Target, a dinitrogenase iron-molybdenum cofactor biosynthesis protein from Aminobacterium: MRIAAAVNEPSLTSSIAERFARAPYFVILDEEGTLLETIQNPLLEQGHGAGGAAARLLSKYNIDIVIVPHVGPNAENALKLAGIKYIKAEGLTLKEALIRVKELS

Starting antibody Fv: VH: QVQLQQSGAELAKPGASVNLSCKASGYTSNSYLIHWVKQRPGQGLEWIGYIDMQFGIASYNQQFKDKATLTADKSSSTAYMQLSRLTYEDSSVYYCARYVYTLSRNGTITVVWGTGTTVTVSS VL: DVLMTQIPLSLPVSLGDQASISCRSSQNLDENDGYNSLEWYLQKPGQSPKLLIYKVSNRASGVPDRFSGSGSGTDFTLKISRVEAEDLGVYYCFQRLYGLATFGSGTKLEIK

Predicted structure:
Amino acid sequence: MRIAAAVNEPSLTSSIAERFARAPYFVILDEEGTLLETIQNPLLEQGHGAGGAAARLLSKYNIDIVIVPHVGPNAENALKLAGIKYIKAEGLTLKEALIRVKELS
Amino acid sequence: QVQLQQSGAELAKPGASVNLSCKASGYTSNSYLIHWVKQRPGQGLEWIGYIDMQFGIASYNQQFKDKATLTADKSSSTAYMQLSRLTYEDSSVYYCARYVYTLSRNGTITVVWGTGTTVTVSS
Amino acid sequence: DVLMTQIPLSLPVSLGDQASISCRSSQNLDENDGYNSLEWYLQKPGQSPKLLIYKVSNRASGVPDRFSGSGSGTDFTLKISRVEAEDLGVYYCFQRLYGLATFGSGTKLEIK
């Protein structure tokens, strides 16, 4: 299983970013919390449509589930079309969010 | 096959504490939750909380947050529950349980339950 | 906290009857993208509980097809098309939402 997360820092100790498309980093982990890849977000300069663009970016990384703070309709639709499930984790640490993945699997 | 082995029956006096254990066996990772459940004689099931075996992070039913303390030892695949300041109402069977995914990556769930630990609080 | 209300608390039946058990949650249990954690358990006398139904309507391994689960939102139902002696016991609905979980109060299925 490949899990993506929108995070403030590229580490397991990070908090979940405040906004999906404006996250400084996306990280890709396995279900044990092993950091597989780090993506410095190339979309920070994008004006609008960033949620959909972020979902399309992540679709290139073979993601099963993405951890986000929250999601708007465009991002939700783009994730659905990509076959990527999502879990809302506003206000959580990455570890707490990974536990949320275990609860909902 | 995953199995949960619970510690033996406990006799305790009011005001004491007891420690219960739940050891997981089988070829499993530590990336799972152990749930704890209380059942008083002749009564229904009450969810106490869970503990994440990898991170040691627990979540509690609010009614039990001052009664139960959940910890994990991932090196031995053992979850622990301490019950503190025991009263007669804590006399119960306590179960541990975990979810196990079999057959497919997205759909099939089983739940493994321990056989329970009986705690008896008496003078 | 999520409250789970089961109706009825006791359900006397004759063998071969259809049985229906309701579970109502105080909150909508449907998640985005189709997650719903609603489960049904059977506890037979002297035994640990056993999972019957997960994610509202999926039968666990080894559960006979006379058991079916249905529902959405806040209202859920377990049906047994023909009650057999081995089905007697106490049935619980259970939800595990957002780091918290709740059992229903239980429904005792017993012989008239």
């Amino acid at each position: 299983m490949r899990i993506a997360a929108a995070v403030n820092e590229p580490s397991l100790t990070s908090s979940i970013a405040e906004r999906f498309a404006r996250a400084p980093y996306f990280v890709i982990l396995d279900e044990e919390g092993t950091l597989l890849e780090t993506i410095q977000n190339p979309l920070l300069e994008q004006g609008h449509g960033a949620g959909g663009a972020a979902a399309r970016l992540l679709s290139k990384y073979n993601i099963d589930i993405v951890i986000v703070p929250h999601v708007g309709p465009n991002a939700e639709n783009a994730l659905k079309l990509a076959g990527i499930k999502y879990i809302k984790a506003e206000g959580l640490t990455l570890k707490e969010a990974l536990i949320r993945v275990k609860e909902l699997s | 096959q995953v199995q949960l082995q619970q510690s033996g029956a406990e006799l305790a006096k009011p005001g004491a504490s007891v420690n219960l254990s739940c050891k997981a066996s089988g070829y499993t990772s530590n990336s799972y939750l152990i749930h704890w459940v209380k059942q008083r004689p002749g009564q229904g099931l009450e969810w106490i909380g869970y503990i994440d075996m990898q991170f040691g992070i627990a979540s509690y039913n609010q009614q039990f947050k001052d009664k139960a303390t959940l910890t994990a030892d991932k090196s031995s695949s053992t979850a622990y529950m301490q019950l503190s300041r025991l009263t007669y109402e804590d006399s119960s069977v306590y179960y541990c349980a975990r979810y196990v995914y079999t057959l497919s990556r997205n759909g099939t769930i089983t739940v493994v339950w321990g056989t329970g630990t009986t705690v008896t609080v008496s003078s | 906290d999520v409250l789970m209300t089961q109706i009825p608390l006791s359900l006397p039946v004759s063998l071969g009857d259809q049985a229906s058990i309701s579970c109502r949650s105080s909150q909508n249990l449907d998640e985005n993208d189709g997650y719903n954690s609603l489960e049904w358990y059977l506890q037979k006398p002297g035994q640990s509980p056993k999972l019957l139904i997960y994610k509202v309507s999926n039968r666990a391994s080894g559960v006979p097809d006379r058991f079916s689960g249905s529902g959405s939102g806040t209202d859920f139902t377990l049906k047994i098309s023909r009650v057999e002696a081995e089905d007697l016991g106490v049935y619980y609905c259970f939800q595990r939402l957002y780091g918290l979980a709740t059992f229903g109060s239980g429904t005792k299925l017993e012989i008239k």

The site centres on the target's last helix, from Lys95 to Leu104, with the terminal Ser105, the Glu31–Glu32 loop and the Lys85–Lys88 strand nearby. Heavy- and light-chain residues carry the prefixes H: and L:, and target residues carry none. Numbering is sequential along each chain. All structures and outcomes are computed, so each verdict reflects a prediction and not an experiment. Each mutant is built on and compared with the baseline, the best design up to that point.

## Mutant 1

In H:S31T/L:N32L/L:Y98S, the original serine hydrogen-bonds to the Glu31 backbone and rests against Glu32, the asparagine grazes Lys88, and the tyrosine lies against Arg100. Modelled with the target, the mutant appears to be a far weaker binder. It cannot be placed reliably, so contacts do not reveal which substitution is responsible.

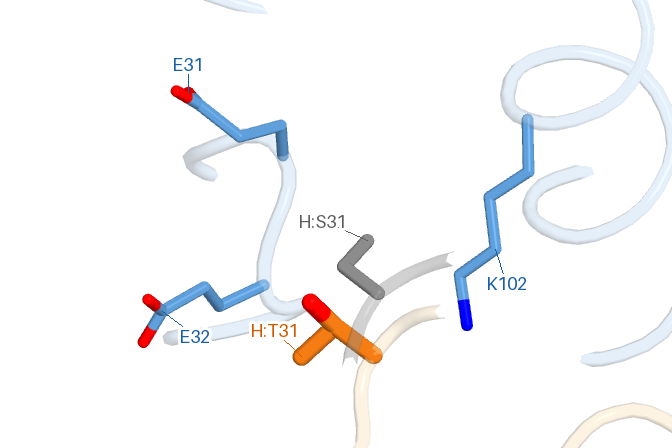
H:S31T is shown near Glu31, Glu32 and Lys102, with the old side chain gray, the new one orange and target residues blue. Only one of the repeated predictions is pictured each time, with dashes for its possible hydrogen bonds; the description keeps to bonds found in a majority of the models.

## Mutant 2

H:Y50L/H:Y101H/L:D33R replaces H:Tyr50, which covers Ile99 and hydrogen-bonds to Glu103, along with a tyrosine against Ser105 and an aspartate grazing Y86's position on the strand. Predicted binding is weaker than the baseline's. H:Leu50 scarcely reaches either partner and L:Arg33 finds no stable one, although H:His101 bonds to the Ser105 backbone. Losing the ring and hydroxyl of H:Tyr50 plausibly outweighs that gain.

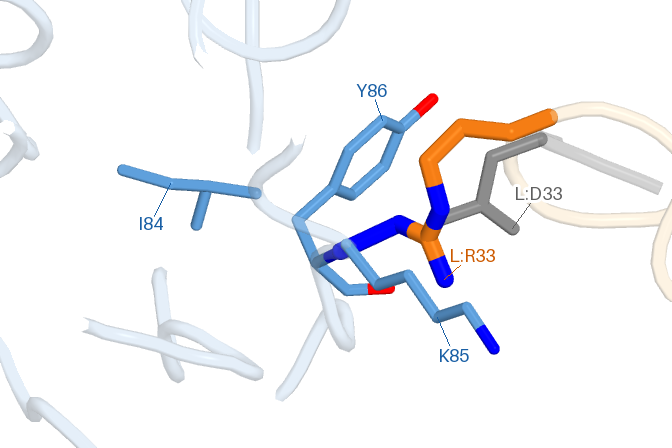
L:D33R is shown with Ile84, Lys85 and Tyr86.

## Mutant 3

L:N32Y/L:L97G changes an asparagine that grazes Lys88 and a leucine without consistent target contact. Computed binding improves, and this mutant becomes the baseline. L:Tyr32 lies against Lys85 and Tyr86, while L:Gly97 just reaches Glu103. Its neighbours gain hydrogen bonds, from L:Arg96 to the Ser105 backbone and from the L:Tyr98 backbone to Glu103. Glycine may let CDR-L3 settle against the helix end, though the two substitutions are not separated.

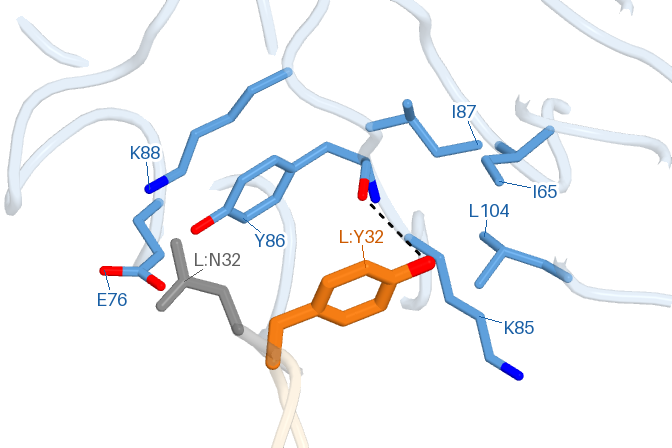
L:N32Y is shown with the Lys85–Lys88 strand, Ile65 and Leu104.

## Mutant 4

H:Y50H/L:R96Q alters two partners of Glu103: the tyrosine bonds to its side chain, and the arginine to its backbone and that of Ser105. According to the model, the pair likely diminishes binding greatly. No dependable complex emerges, but shortening both hydrogen-bond donors and removing a positive charge could loosen the hold on this acidic helix end.

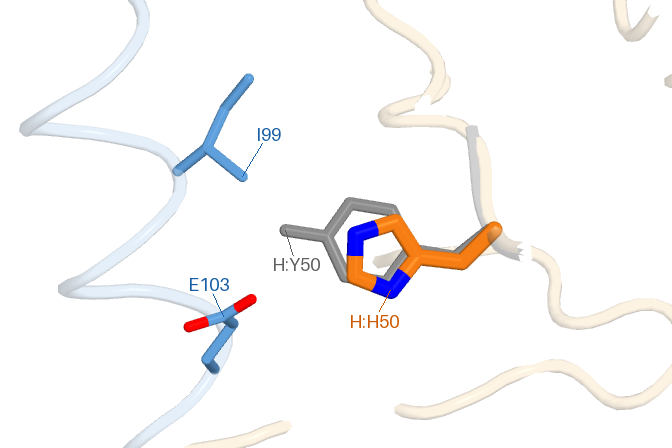
H:Y50H is superposed on the earlier design's pose, beside Ile99 and Glu103.

## Mutant 5

Before H:N30T/H:Y101T/L:D33N, the asparagine brushes Glu32, the tyrosine rests on Ser105 and the aspartate brushes Lys80. The prediction reads as a probable gain in affinity, and all three substitutions are carried forward. Neither threonine makes much contact, whereas L:Asn33 lies against Tyr86 and H:Ile57 now reaches Lys95. A neutral amide may suit the strand better than a carboxylate, although its contribution is not isolated.

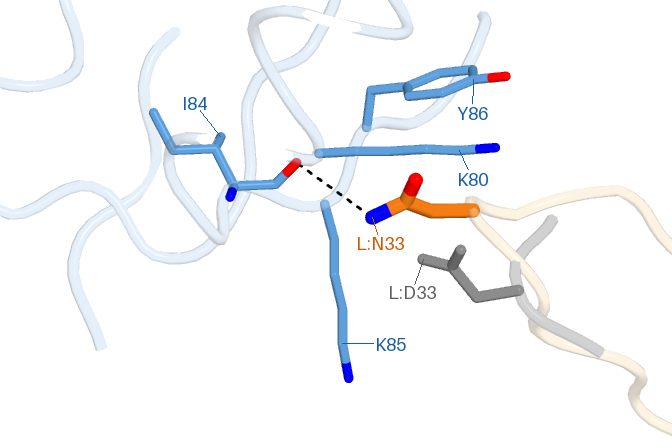
L:D33N is shown with Lys80, Ile84, Lys85 and Tyr86.

## Mutant 6

H:N106L/L:Y32F/L:Y35W replaces an asparagine skimming Lys85 and two tyrosines that, in this baseline, both lean on Leu104. The modelled mutant seems to bind about as well and is not retained. L:Trp35 spans Ile65, Lys85 and Leu104, but L:Phe32 only grazes Lys88, H:Leu106 has no lasting contact, and L:Arg96 loses its bond to Ser105. The gains and losses may cancel.

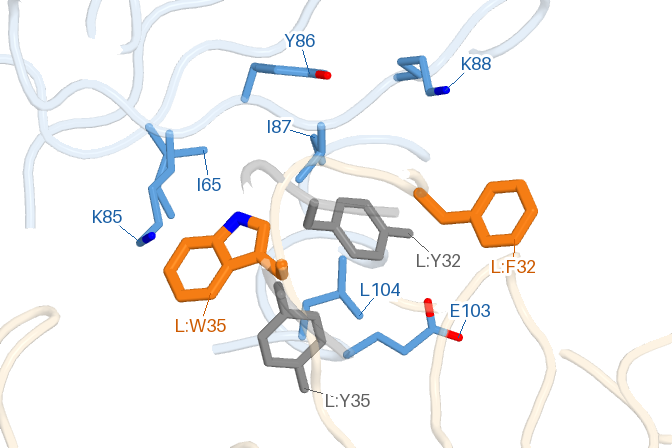
L:Y35W and L:Y32F are shown with Ile65, Lys85, Lys88 and Leu104.

## Mutant 7

In H:F55M/L:G99N, the original phenylalanine sits on Lys95 and Ile99, and the glycine backbone hydrogen-bonds to Glu103. Binding is predicted to be far weaker than the baseline's. With no trustworthy placement, the cause is uncertain: methionine lacks the flat packing face of the ring, and asparagine may distort a backbone shaped around glycine.

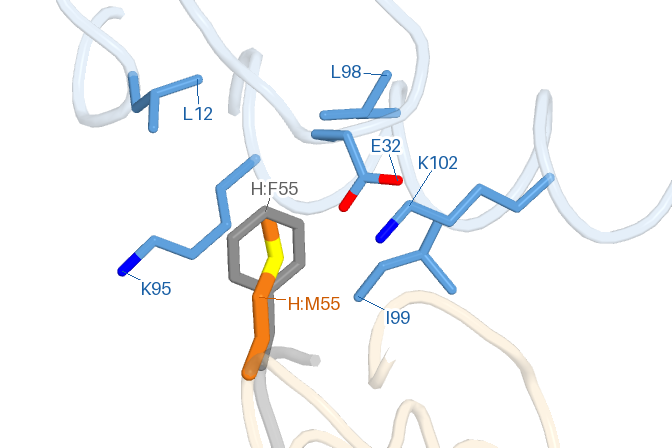
H:F55M is shown with Leu12, Lys95, Leu98 and Ile99.

## Mutant 8

L:Y32N/L:R96K reverts the tyrosine lying on Leu104 and exchanges the arginine bonded to the Glu103 and Ser105 backbones. Predicted binding improves, making this the new baseline. L:Lys96 keeps the positive charge and the Glu103 bond. L:Asn32 has no persistent contact, but L:Asn33 now meets Ile87 and bonds to the Lys88 backbone. Removing the ring may free this neighbour to approach the strand, though the lysine could equally contribute.

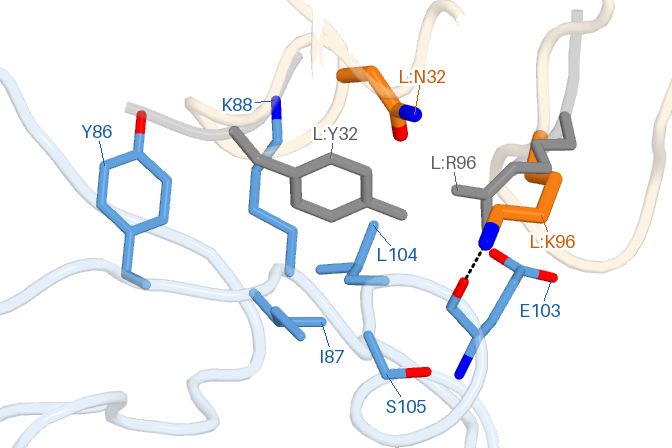
L:R96K and L:Y32N are shown with Tyr86–Lys88 and Glu103–Ser105.

## Mutant 9

H:S31G/H:I57Y/L:G99L changes a serine bonded to Glu31 and Lys102, an isoleucine on Ile99 and the glycine bonded to Glu103. The model indicates that binding likely falls sharply. The H:Gly31 backbone bonds to Glu32 and Lys102, and H:Tyr57 still covers Ile99. L:Leu99, however, rests on Arg100, and both it and L:Lys96 lack their former bonds to Glu103. Disruption of CDR-L3 is therefore a plausible contributor.

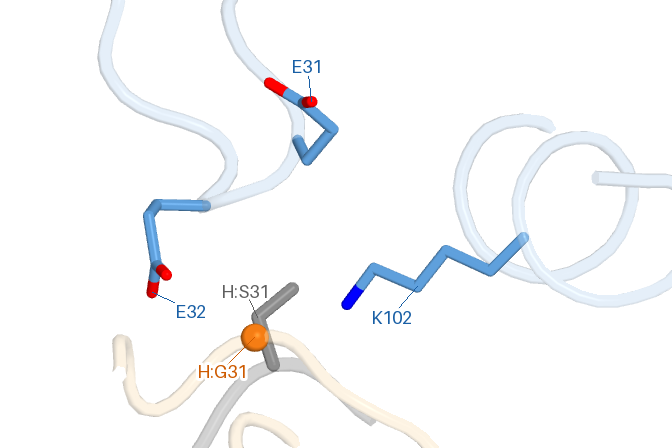
H:S31G is shown with Glu31, Glu32 and Lys102.

## Mutant 10

H:Q54K/H:I57W replaces a glutamine bonded to Lys102 and the Glu32 backbone, and the isoleucine on Ile99. The computed result is probably a large loss of affinity. H:Lys54 keeps only the Glu32 bond, H:Trp57 remains on Ile99, and H:Phe55 loses Leu98. Lysine cannot accept a hydrogen bond from Lys102 and may repel it, while the bulky indole may displace the phenylalanine.

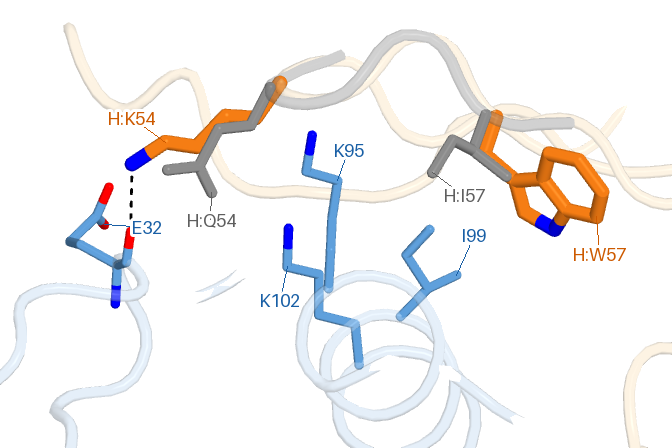
H:Q54K and H:I57W are shown with Glu32, Lys95, Ile99 and Lys102.

## Mutant 11

In H:S31H/L:Y98Q, the outgoing serine engages Glu31, Glu32 and Lys102, and the tyrosine bonds to Glu103 through its backbone. The modelled mutant is seemingly no different as a binder, so the baseline stands. L:Gln98 preserves the backbone bond, which may explain why it is tolerated. H:His31 retains only packing against Glu32, and L:Asn33 leaves Ile87 and Lys88, but new CDR-L1 bonds to the Ile84 and Tyr86 backbones may compensate.

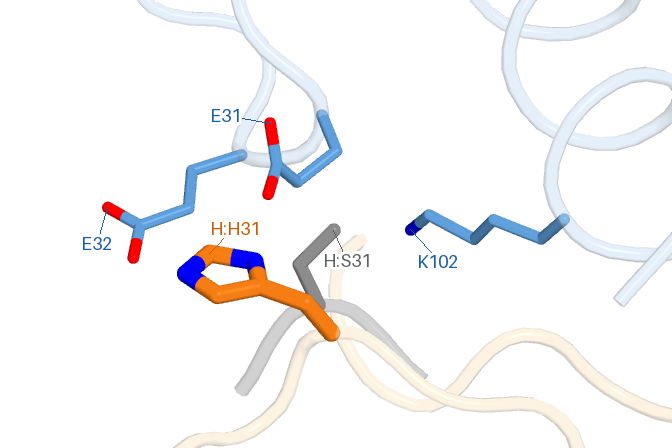
H:S31H is shown with Glu31, Glu32 and Lys102.

## Mutant 12

H:S29D/L:Y35F/L:G97L alters a serine bonded to Glu32, a tyrosine against Lys85 and Leu104, and the glycine skimming Glu103. Expected binding is weaker than the baseline's. L:Phe35 keeps both partners, but H:Asp29 and L:Leu97 make no sustained contact, and L:Asn33 loses its Lys88 bond. Repulsion between H:Asp29 and Glu32, or reduced flexibility in CDR-L3, could account for the decline.

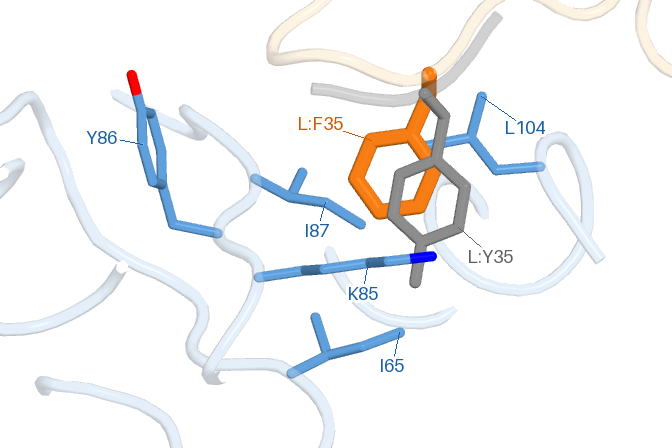
L:Y35F is shown with Ile65, Lys85–Ile87 and Leu104.

## Mutant 13

H:I109M/L:G99N changes an isoleucine at the fringe of Ser105 and the glycine bonded to Glu103. Predicted binding deteriorates. H:Met109 remains peripheral, whereas L:Asn99 loses the bond and merely brushes Arg100. Together with mutants 7 and 9, this suggests that a side chain at L:99 hinders the close backbone approach to Glu103.

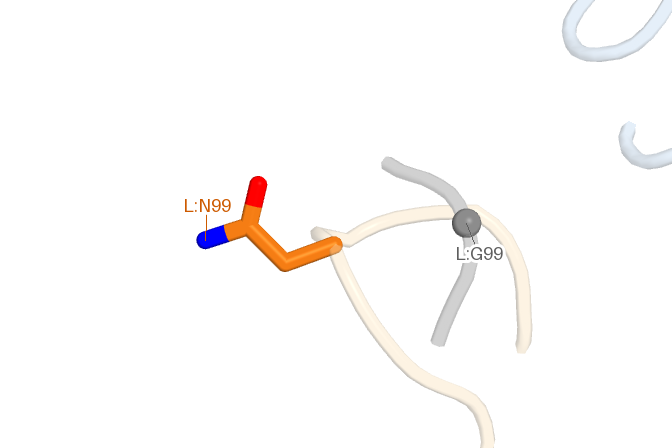
L:G99N is shown with the old binder superposed on the new pose and no target residue near enough to draw.

## Mutant 14

Before H:L33F/H:F55Y/H:Y99M, the leucine lies against Lys102 and Glu103, the phenylalanine covers Lys95, Leu98 and Ile99, and the tyrosine grazes Ser105. By the model's account, binding likely drops steeply. No reliable arrangement is found, but the first two substitutions enlarge residues already fitted against the helix, so crowding is a reasonable guess.

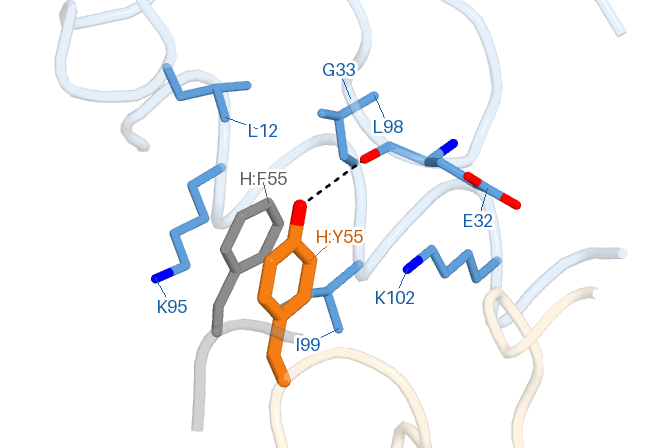
H:F55Y is shown with Leu12, Glu32, Lys95, Leu98 and Ile99.

## Mutant 15

L:G97D/L:Y98F replaces the glycine grazing Glu103 and the tyrosine whose backbone bonds to it. The prediction points to a probable loss of affinity. L:Phe98 keeps that bond and adds packing against Ile87, Arg100 and Leu104, while L:Asp97 stays at the edge of Glu103. Bringing two carboxylates together, or giving up glycine's flexibility, may cost more than the packing returns.

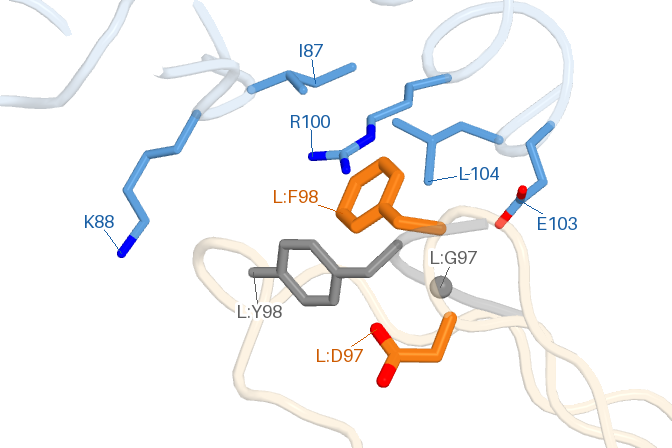
L:Y98F and L:G97D are shown with Ile87, Arg100, Glu103 and Leu104.

## Mutant 16

H:S29N/H:Y50V/L:Y35G changes the serine bonded to Glu32, the tyrosine on Ile99 and Glu103, and the tyrosine on Lys85 and Leu104. In the modelled complex, the mutant seems a far weaker binder. H:Val50 hardly reaches the helix, and the other two positions disengage. The antibody shifts and loses further bonds to Glu31 and Glu103, perhaps because both chains lose aromatic support at once.

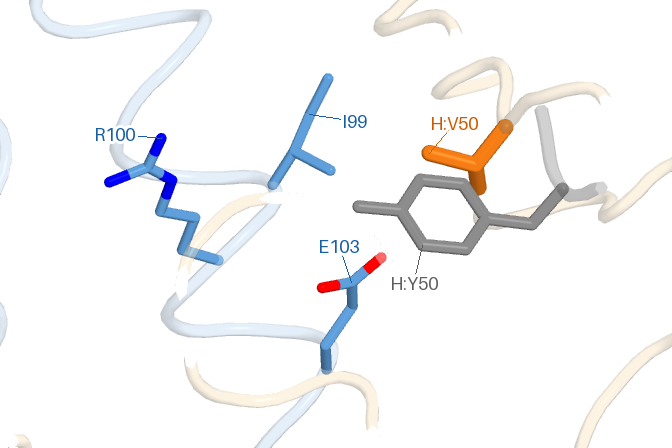
H:Y50V is shown with Ile99, Arg100 and Glu103.

## Mutant 17

H:Y50D/H:Y99W replaces the tyrosine engaging Ile99 and Glu103 and another that skims Ser105. Computed binding is far weaker than the baseline's. The complex is too uncertain to assign contacts, but H:Asp50 would remove aromatic packing and put a negative charge near Glu103. The tryptophan may also contribute.

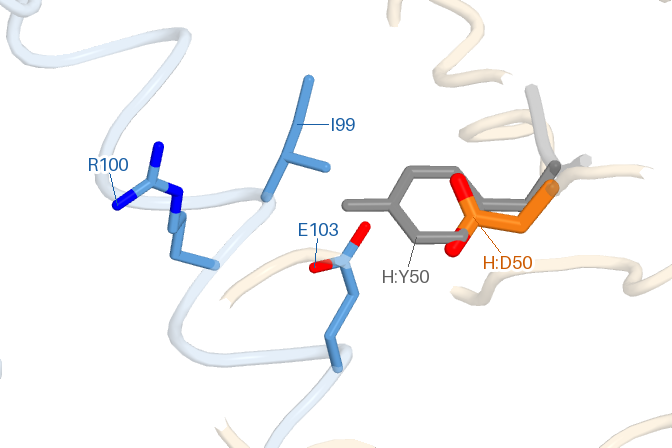
H:Y50D is shown with Ile99, Arg100 and Glu103.

## Final design and site preferences

The best design is mutant 8, predicted to bind far better than the start. It carries H:N30T/H:Y101T/L:D33N/L:R96K/L:L97G.

Final sequence: VH: QVQLQQSGAELAKPGASVNLSCKASGYTSTSYLIHWVKQRPGQGLEWIGYIDMQFGIASYNQQFKDKATLTADKSSSTAYMQLSRLTYEDSSVYYCARYVTTLSRNGTITVVWGTGTTVTVSS VL: DVLMTQIPLSLPVSLGDQASISCRSSQNLDENNGYNSLEWYLQKPGQSPKLLIYKVSNRASGVPDRFSGSGSGTDFTLKISRVEAEDLGVYYCFQKGYGLATFGSGTKLEIK

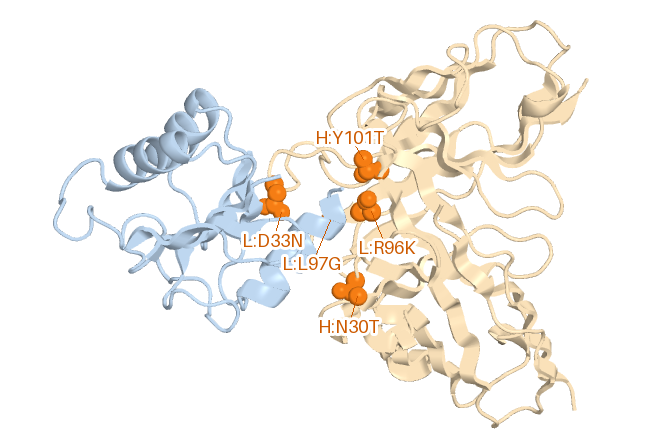
The final complex is shown with the target pale blue, the binder pale orange and side chains that differ from the start as orange spheres.

The predictions favor a binder that surrounds Glu103 with hydrogen bonds, supplied by H:Tyr50, a cationic side chain at L:96, and the backbones of L:98 and L:Gly99. Glycine is also preferred at L:97, while L:98 can accept glutamine. Along the helix, they favor closely fitted hydrophobic residues at H:Leu33, H:Phe55 and H:Ile57, with Lys102 met by a salt bridge from H:Asp52 and the neutral amide of H:Gln54. On the flanks, the polar H:Ser29 and H:Ser31 engage the acidic loop, L:Asn33 reaches the strand backbone, and an aromatic ring at L:35 covers Lys85 and Leu104.

The predictions disfavor replacing H:Tyr50 or L:Gly99, enlarging the heavy-chain residues on the helix, and placing like charges beside Glu32, Lys102 or Glu103. Because every mutant combines substitutions, these preferences for individual positions remain inferences.